The binder covers a largely acidic surface of a YopX protein domain-containing protein from Bacillales. Strands and loops both contribute to this patch, where aspartates and glutamates lie among aromatic and aliphatic side chains.

Target sequence: MREIRFRAWDNVADEMLYAGEDFDVIFMLGSSGIECTDVRNGSPSGDGIDSMEHLIYMQWTGLNDSNGDPIYEGDIVGCESNGVERYQKRVICYDIHQAKYKTVPRSTYYANAGHGGWTGYELRAECEVLGNIHENPELLEGKA

The binder is an antibody Fv with a heavy chain (HC) and a light chain (LC).

Starting design: VH: QVQLQESGPGLVKPSETLSLTCTVSGFSMSGYYWHWVRQAPGKGLEWLGVILVLGLWYYNTPFTSRLTISVDTSKNQFSLKLSSVTAADTAVYYCARSKRKDAFHWGQGTLVTVSS VL: EIVLTQSPDFQSVTPKEKVTITCRASQSVYNKLHWYQQKPDQSPKLLIKHATTLESGIPSRFSGSGSGTDFTLTINSLEAEDAATYYCQQTRKYPYTFGQGTKLEIK

Structure prediction before any mutation:
């Protein structure tokens, strides 16, 4: 049986929400897709989280990295270069044209923003999760 | 002025239920998270659990079978019940208030001794 | 469960000296790390919230630094009234946890 997991970035509260982790945050799958709500008061104005419209959803790829950590869409992973020259940071993206997850080099990631197609490499479990584009944007700046 | 005040029996017999109430003044209970924390004599702080006004709760793993936290908004109170107590449950019990994933505002604390 | 480890467990300190207390988390807590002071027979008192923000009414000799897994509470020029036990707390992930405490005494 394929396991399905989600997380969502709340760019107002600067918080990553993992489905099933917080008792007061509910992920629901309905006819309009996935959505998330703060159930504290049943109101969008409860504790300041209105997650319906501003959340950025990311799916688990189904793979864990070399340390056993789950690899999610939007993660920044470290992968060895094919040329054995140096460790390369890549972003996990879902390519809708090929229906698969790819590791996208950071230079290509910025160049490919747009249409759901990604130039990159196949995702392999030999990579290591270093962070993600939301919590750790500095990892893509080159000074890390 | 005191905004969070714990009350209840200071002595509880082994195997019985420890029962405490926290009375909230100056704040509506809606919009906040309501916690219980305890501290055994000479020991550190131990988080027990949290409740929201709608009755949603989360209990720390060691206490899931024995702990009940409840809220009564008509009295501006929330309560703790800990069943089947032993001497290991002797502690100062604190209630606390927070916003989501934020620091605590603490009550005064009340000592509960579990002894024959 | 996120384990918070404070260092040192105990420190005897001369007045007016600088004191540092560390808190290390077993996994990242982002900035959801808070510092409390507790004197004997009193409730914990909030000093620093969100790793670095000084709570209103707390003397400026207290400061906090760090993010992620490594955090520091600093007391610049210790005063006699600062003799207490200090706790860090994480609120990133349930269950919430506290460090084991650091007891400061005056020499």
């Amino acid at each position: 049986m394929r396991e399905i997991r989600f997380r969502a970035w709340d760019n107002v509260a600067d918080e990553m929400l993992y489905a099933g982790e917080d008792f007061d945050v509910i992920f629901m799958l309905g006819s309009s897709g996935i959505e998330c709500t703060d159930v504290r008061n049943g109101s969008p104005s409860g504790d300041g989280i209105d997650s319906m419209e501003h959340l950025i959803y990311m799916q688990w790829t189904g793979l864990n990295d070399s340390n056993g950590d789950p690899i999610y869409e939007g993660d920044i992973v470290g992968c060895e270069s094919n040329g054995v020259e140096r460790y390369q940071k890549r972003v996990i993206c879902y390519d809708i044209h090929q229906a698969k997850y790819k590791t996208v080099p950071r230079s290509t990631y910025y160049a490919n923003a747009g249409h759901g197609g990604w130039t990159g490499y196949e995702l392999r479990a030999e990579c290591e999760v270093l962070g993600n584009i939301h919590e750790n944007p500095e990892l893509l700046e080159g000074k890390a | 002025q005191v905004q969070l005040q714990e009350s209840g029996p200071g002595l509880v017999k082994p195997s019985e239920t420890l029962s405490l109430t926290c009375t909230v003044s100056g704040f509506s209970m809606s919009g906040y998270y309501w916690h219980w924390v305890r501290q055994a004599p000479g020991k550190g702080l131990e988080w027990l659990g949290v409740i929201l006004v709608l009755g949603l709760w989360y209990y720390n793993t060691p206490f899931t079978s024995r702990l009940t936290i409840s809220v009564d908004t008509s009295k501006n109170q929330f309560s703790l019940k800990l069943s089947s107590v032993t001497a290991a449950d002797t502690a100062v019990y604190y209630c606390a208030r927070s916003k989501r994933k934020d620091a605590f505002h603490w009550g005064q604390g009340t000592l509960v001794t579990v002894s024959s | 469960e996120i384990v918070l480890t404070q260092s040192p467990d105990f420190q005897s300190v001369t007045p007016k000296e600088k004191v540092t207390i560390t808190c290390r988390a077993s996994q990242s807590v982002y900035n959801k790390l808070h510092w409390y002071q507790q004197k004997p027979d009193q409730s914990p008192k909030l000093l620093i919230k969100h790793a670095t923000t000084l709570e209103s009414g707390i003397p400026s000799r207290f400061s906090g630094s760090g993010s992620g897994t490594d955090f520091t509470l600093t007391i610049n020029s210790l005063e006699a009234e600062d003799a207490a036990t200090y706790y860090c707390q994480q609120t990133r992930k349930y269950p919430y946890t506290f460090g084991q405490g650091t007891k400061l005494e005056i020499k």

Numbering runs sequentially along each chain. Binder residues are marked HC or LC, and all others belong to the target. Each step is compared with the parent, the best design so far. Every structure and effect on binding here is a computed estimate, not a measurement.

## Step 1: LC position 27

Problem: If we change LC glutamine 27 to arginine, do we lose affinity?

Solution: No, predicted affinity is kept. The starting design has no reliable placement on the target, while the variant shows a salt bridge from LC Arg27 to target Asp69. That pairing brings no clear advantage here, so the parent stays.

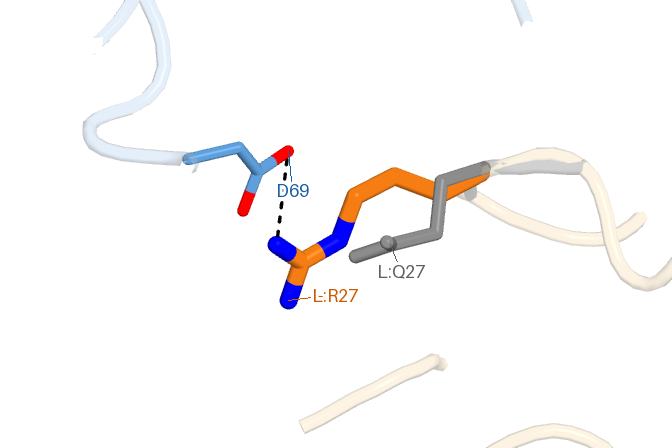
LC glutamine 27 to arginine near target Asp69, with the old binder laid onto the new pose, the old side chain gray, the new one orange and the target residue blue. In every panel, a dashed line is a polar contact in that particular model; some don't hold up in repeat predictions, and the text doesn't count them.

## Step 2: HC position 54

Problem: How does HC leucine 54 to threonine stack up against the parent?

Solution: Roughly level in predicted binding. The smaller, more polar side chain in CDR-H2 rests against target Asn41 and Gly42. The parent offers no dependable contacts for comparison, and the replacement is not kept.

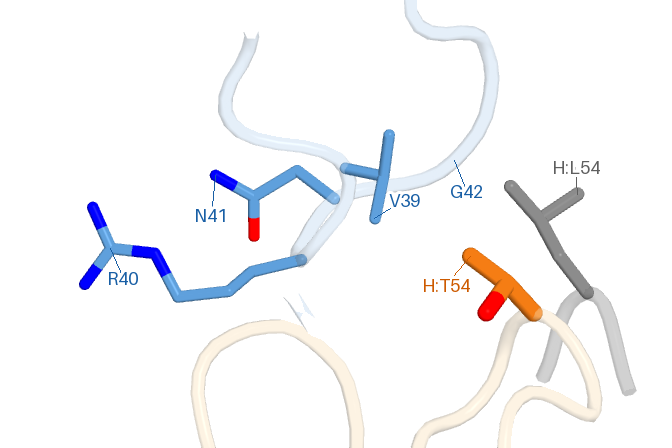
HC leucine 54 to threonine, with target Val39 through Gly42.

## Step 3: HC position 57

Problem: Does HC tryptophan 57 to phenylalanine help or hurt?

Solution: Neither, by prediction. This CDR-H2 position stays aromatic but shrinks. Neither version settles convincingly on the target, and the tryptophan remains.

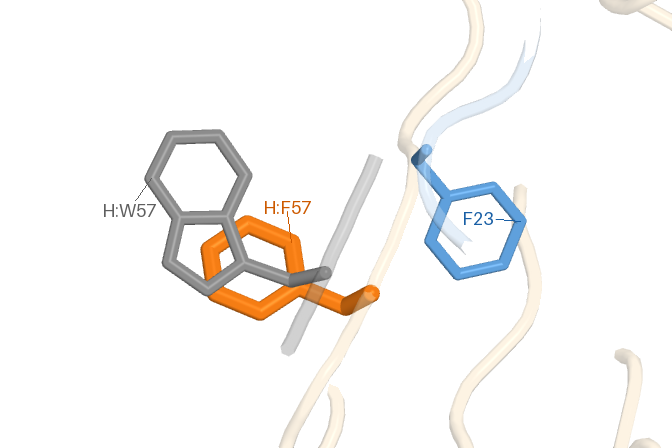
HC tryptophan 57 to phenylalanine, with target Phe23.

## Step 4: LC position 94

Problem: Does LC tyrosine 94 to alanine give a poorer binder than the parent?

Solution: No, an equivalent one is predicted, and the parent stays. CDR-L3 loses a whole ring, but with both placements uncertain, this says little about the ring's value in a well-formed interface.

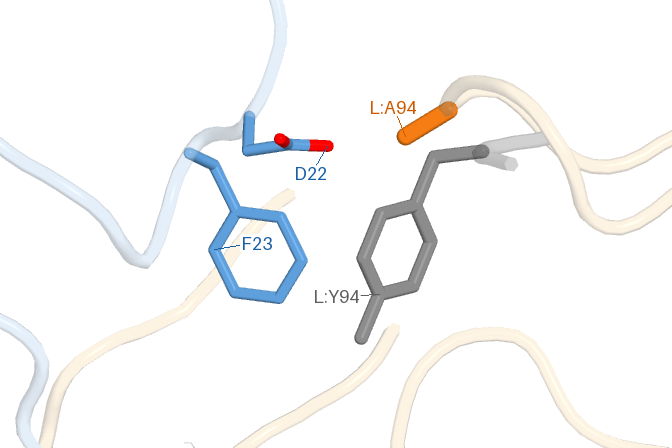
LC tyrosine 94 to alanine, with target Asp22 and Phe23.

## Step 5: LC positions 30 and 94

Problem: If we change LC tyrosine 30 to phenylalanine and LC tyrosine 94 to phenylalanine, do we lose affinity?

Solution: Yes, predicted affinity falls, and both tyrosines stay. CDR-L1 and CDR-L3 each give up a hydroxyl capable of hydrogen bonding, but no trustworthy contacts show which loss matters.

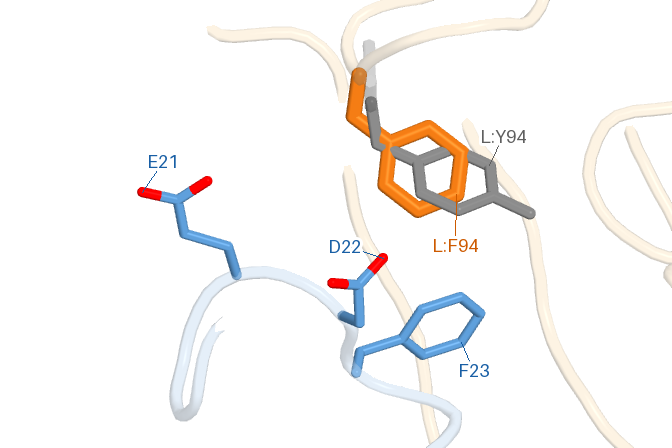
LC tyrosine 94 to phenylalanine, with target Glu21, Asp22 and Phe23.

## Step 6: HC position 56

Problem: Where does HC leucine 56 to aspartate stand against the parent?

Solution: Behind it in modelled binding, so the leucine stays. Adding negative charge to CDR-H2 may be unwelcome near an acidic surface, though neither design is placed firmly enough to confirm this.

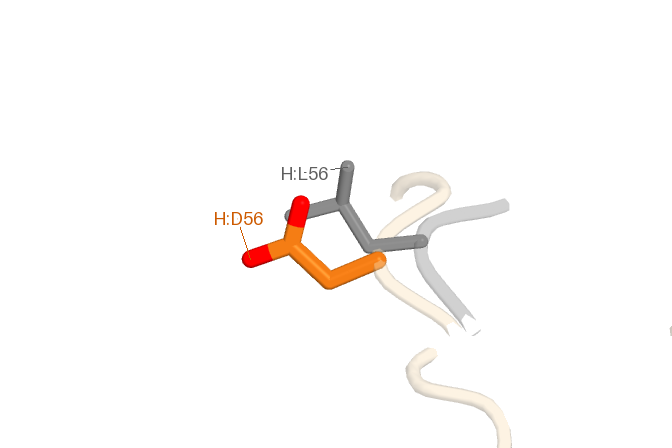
HC leucine 56 to aspartate, with the old binder laid onto the new pose and no target residue close enough to draw.

## Step 7: HC position 58

Problem: Does HC tyrosine 58 to lysine help or hurt?

Solution: It helps predicted binding greatly. The previously uncertain complex takes on a defined arrangement, with HC Lys58 of CDR-H2 lying against target Phe23. Lysine's hydrocarbon stem can pack on a ring, and its positive tip plausibly suits the acidic surroundings, although it shows no salt bridge. This variant becomes the parent.

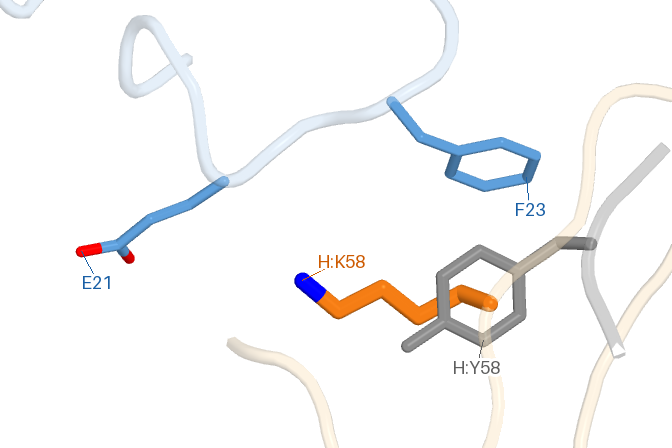
HC tyrosine 58 to lysine, with target Glu21 and Phe23.

## Step 8: LC position 93

Problem: Is the LC lysine 93 to tyrosine variant a poorer binder than the parent?

Solution: Yes, it is predicted to be far poorer. LC Lys93 in CDR-L3 leans on target Tyr18, and with tyrosine the binder has no dependable placement. A flexible, positive side chain probably fits this acidic region better than a neutral ring. The lysine stays.

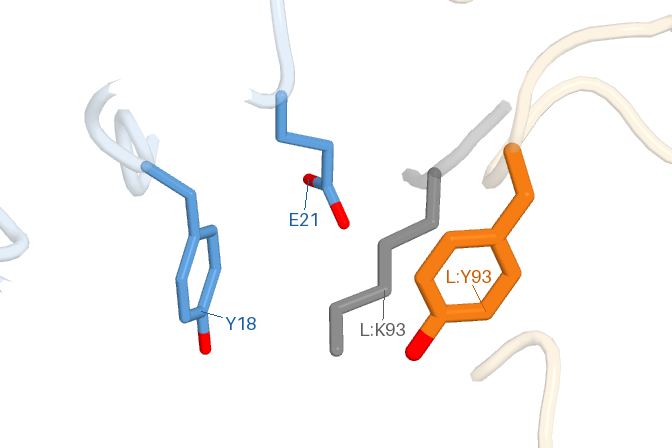
LC lysine 93 to tyrosine, with target Tyr18 and Glu21.

## Step 9: HC position 33 and LC position 30

Problem: If we change HC tyrosine 33 to arginine and LC tyrosine 30 to glutamate, do we lose affinity?

Solution: Yes, computed affinity falls sharply. In the parent, HC Tyr33 of CDR-H1 touches target Phe23, Asp24 and Arg40 and hydrogen-bonds to Asp24, while LC Tyr30 sits against Trp9, Asp14 and Glu135. The variant cannot be positioned reliably. Each new charge could meet a like charge on the target, but their effects cannot be separated. Neither is kept.

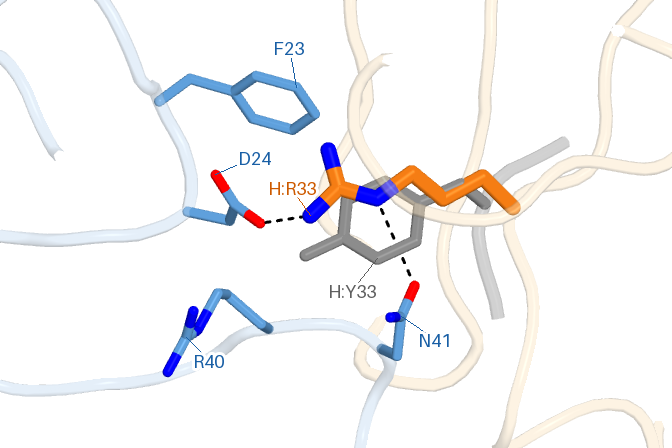
HC tyrosine 33 to arginine, with target Phe23, Asp24, Arg40 and Asn41.

## Step 10: HC position 100

Problem: How does HC arginine 100 to histidine compare with the parent?

Solution: Far behind it in predicted binding. HC Arg100 in CDR-H3 packs against target Glu15 and forms salt bridges with Asp24 and Asp38, despite the nearby positive Arg40. Histidine, shorter and mostly neutral, presumably cannot hold both acids, and the binder's placement becomes uncertain. The arginine stays.

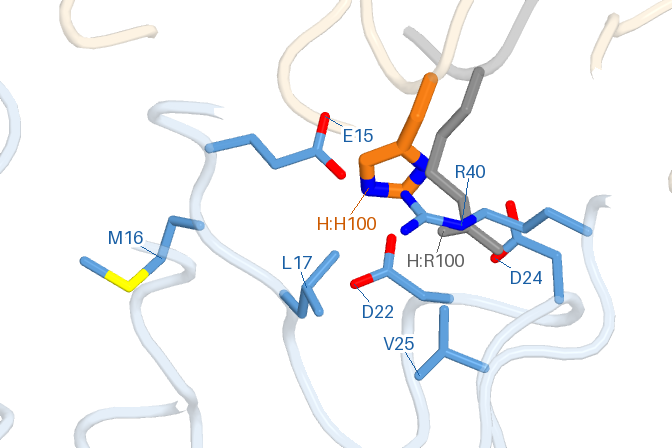
HC arginine 100 to histidine, with target residues including Glu15, Asp22, Asp24 and Arg40.

## Step 11: HC position 57

Problem: Does HC tryptophan 57 to leucine help or hurt?

Solution: It hurts predicted binding badly and is dropped. The tryptophan only grazes target Phe23, yet the leucine variant has no settled position. So slight a contact does not explain the loss; an aromatic ring may instead support the shape of CDR-H2.

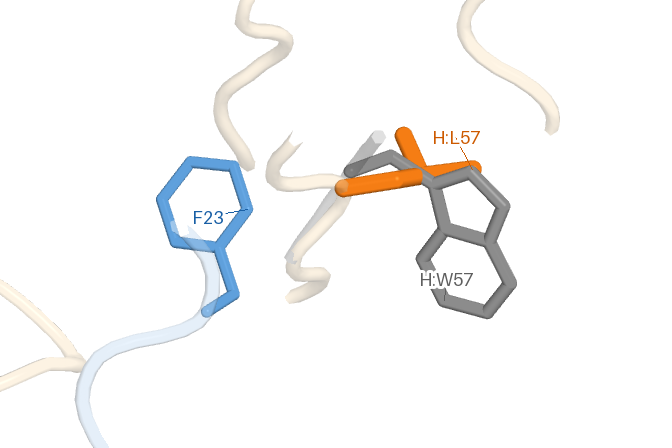
HC tryptophan 57 to leucine near target Phe23, with the variant laid onto the parent's pose.

## Step 12: HC position 33 and LC position 92

Problem: Do HC tyrosine 33 to asparagine and LC arginine 92 to lysine together give a poorer binder?

Solution: No, a better one is predicted. HC Asn33 keeps the hydrogen bond to target Asp24 without the ring's packing. LC Lys92 in CDR-L3 keeps the salt bridge to Glu135, but loses arginine's packing there and its hydrogen bond to Tyr18. LC Lys93 also leaves Tyr18.

In exchange, HC Gly31 gains a backbone-to-backbone hydrogen bond with Arg40, HC Leu52 reaches Val39, and HC Arg100 bonds to the backbone of Asp24. This step alone cannot apportion the credit. Both replacements enter the parent.

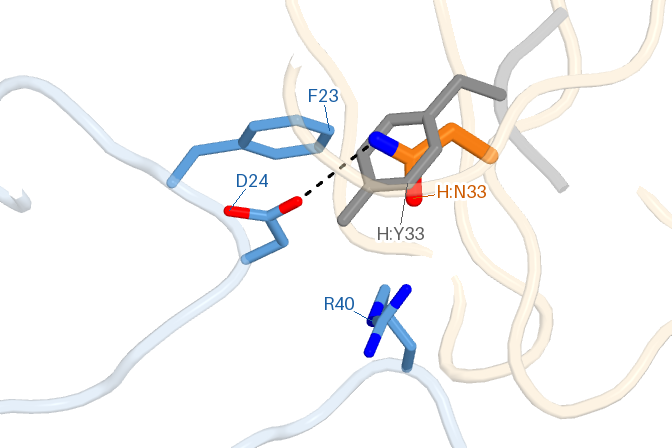
HC tyrosine 33 to asparagine, with target Phe23, Asp24 and Arg40.

## Step 13: HC position 33

Problem: If we return HC asparagine 33 to tyrosine, do we lose affinity?

Solution: Yes, predicted affinity drops steeply. The ring regains its former contacts, and LC Lys32 gains a hydrogen bond to the backbone of target Ala13. However, HC Ser30 and HC Gly31 lose their bonds to the backbones of Asn41 and Arg40, and HC Leu52 leaves Asp24. With LC Lys92 unchanged, this isolates the value of asparagine, whose smaller size probably lets CDR-H1 approach the target backbone. It stays.

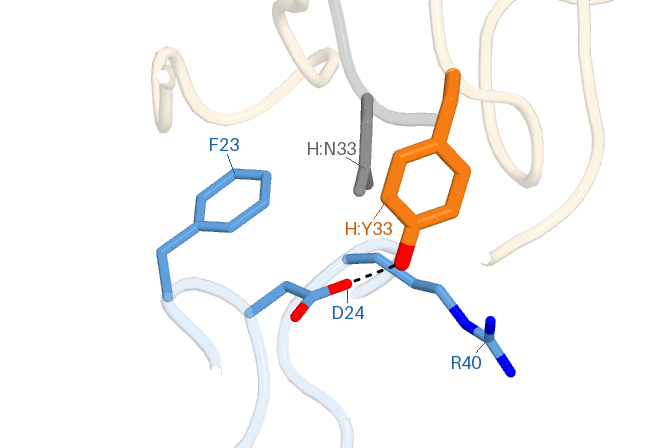
HC asparagine 33 to tyrosine, with target Phe23, Asp24 and Arg40.

## Step 14: LC position 30

Problem: How does LC tyrosine 30 to lysine stack up against the parent?

Solution: Far behind in modelled binding. The tyrosine lies against target Trp9, Asp14 and Glu135 and hydrogen-bonds to Asp14, whereas lysine merely brushes Glu135. HC Arg100 picks up Asp22 but loses its Glu15 packing and Asp24 backbone bond, and HC Ser30 releases Asn41. Positive charge apparently cannot substitute for the ring's broad contact, so the tyrosine stays.

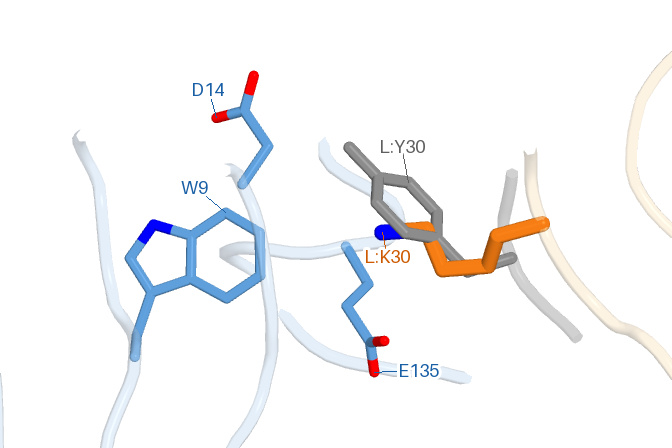
LC tyrosine 30 to lysine, with target Trp9, Asp14 and Glu135.

## Step 15: LC positions 30 and 94

Problem: Does pairing LC tyrosine 30 to asparagine with LC tyrosine 94 to leucine help or hurt?

Solution: It hurts predicted binding severely. LC Leu94 still meets target Phe23, but LC Asn30 trades the ring's contacts for a hydrogen bond to Glu135. LC Asn31 and LC Lys32 lose their bonds to Asp14, and HC Leu56 leaves Phe23, although HC Lys101 gains a bond to the Met16 backbone. A loosened CDR-L1 is a plausible cause, but either replacement could contribute. Both are dropped.

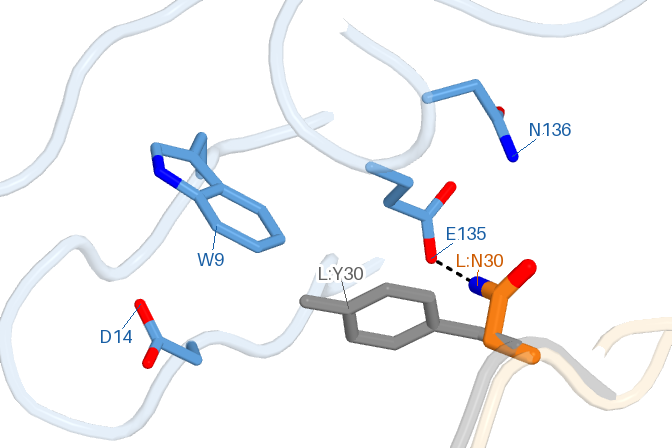
LC tyrosine 30 to asparagine, with target Trp9, Asp14, Glu135 and Asn136.

## Step 16: LC position 27

Problem: On the present parent, does LC glutamine 27 to arginine give a poorer binder?

Solution: No, it is expected to bind better, and it becomes the parent. Glutamine makes no lasting contact, while the longer, positive arginine forms a salt bridge with target Asp69. The same pairing brings no gain in step 1, which suggests that it pays only once the rest of the interface is well seated.

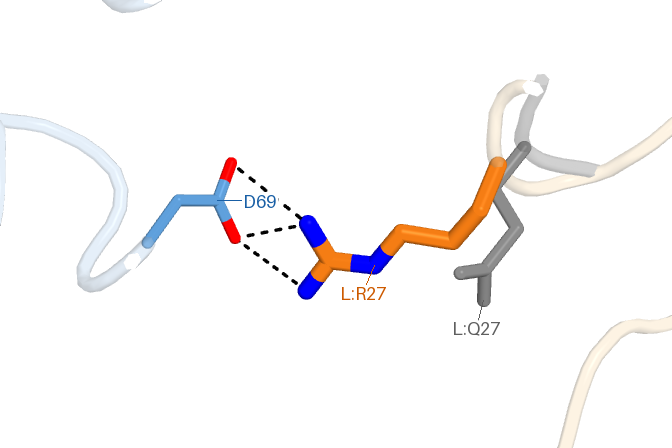
LC glutamine 27 to arginine, with target Asp69.

## Step 17: HC positions 53 and 54

Problem: If we change HC valine 53 to isoleucine and HC leucine 54 to aspartate, do we lose affinity?

Solution: Yes, predicted affinity falls. HC position 53 swaps a faint contact with target Gly42 for faint ones with Arg40 and Asn41. HC Asp54 hardly reaches Val39, which the leucine packs against, and HC Leu52 loses Val39 too. Reduced hydrophobic contact may be responsible, though neither replacement is tested alone. The parent stays.

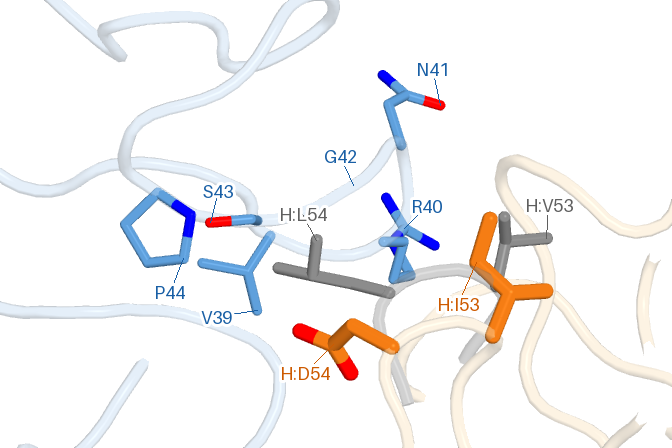
HC valine 53 to isoleucine and HC leucine 54 to aspartate, with target Val39 through Pro44.

## What the target favors

The best design is the variant from step 16, far ahead of the start in predicted binding and with a confidently modelled interface. It carries HC tyrosine 33 to asparagine, HC tyrosine 58 to lysine, LC glutamine 27 to arginine and LC arginine 92 to lysine.

Final design: VH: QVQLQESGPGLVKPSETLSLTCTVSGFSMSGYNWHWVRQAPGKGLEWLGVILVLGLWKYNTPFTSRLTISVDTSKNQFSLKLSSVTAADTAVYYCARSKRKDAFHWGQGTLVTVSS VL: EIVLTQSPDFQSVTPKEKVTITCRASRSVYNKLHWYQQKPDQSPKLLIKHATTLESGIPSRFSGSGSGTDFTLTINSLEAEDAATYYCQQTKKYPYTFGQGTKLEIK

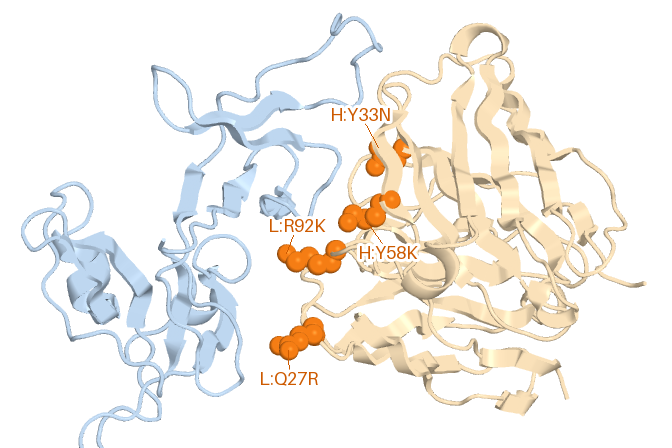
The whole final complex, with the target pale blue, the binder pale orange and side chains that differ from the start as orange spheres.

The predictions favor long, positive side chains facing the target's acids. HC Arg100 pairs with Glu15, Asp24 and Asp38, HC Lys101 with Asp22, LC Lys93 with Glu21, LC Lys92 with Glu135 and LC Arg27 with Asp69.

They also favor close packing. Target Phe23 is surrounded by HC Val50, HC Leu52, HC Leu56, HC Lys58 and LC Tyr94, while HC Leu52 and HC Leu54 cover Val39. LC position 30 does best with tyrosine against Trp9 and Asp14, and HC position 33 with a compact asparagine that bonds to Asp24.

The predictions argue against bulk at HC 33, against removing the rings at LC 30 and HC 57, and against giving up the positive residues at HC 100 and LC 93. They also disfavor added negative charge: every variant with a new acidic residue falls behind, though only the aspartate at HC 56 is tested alone.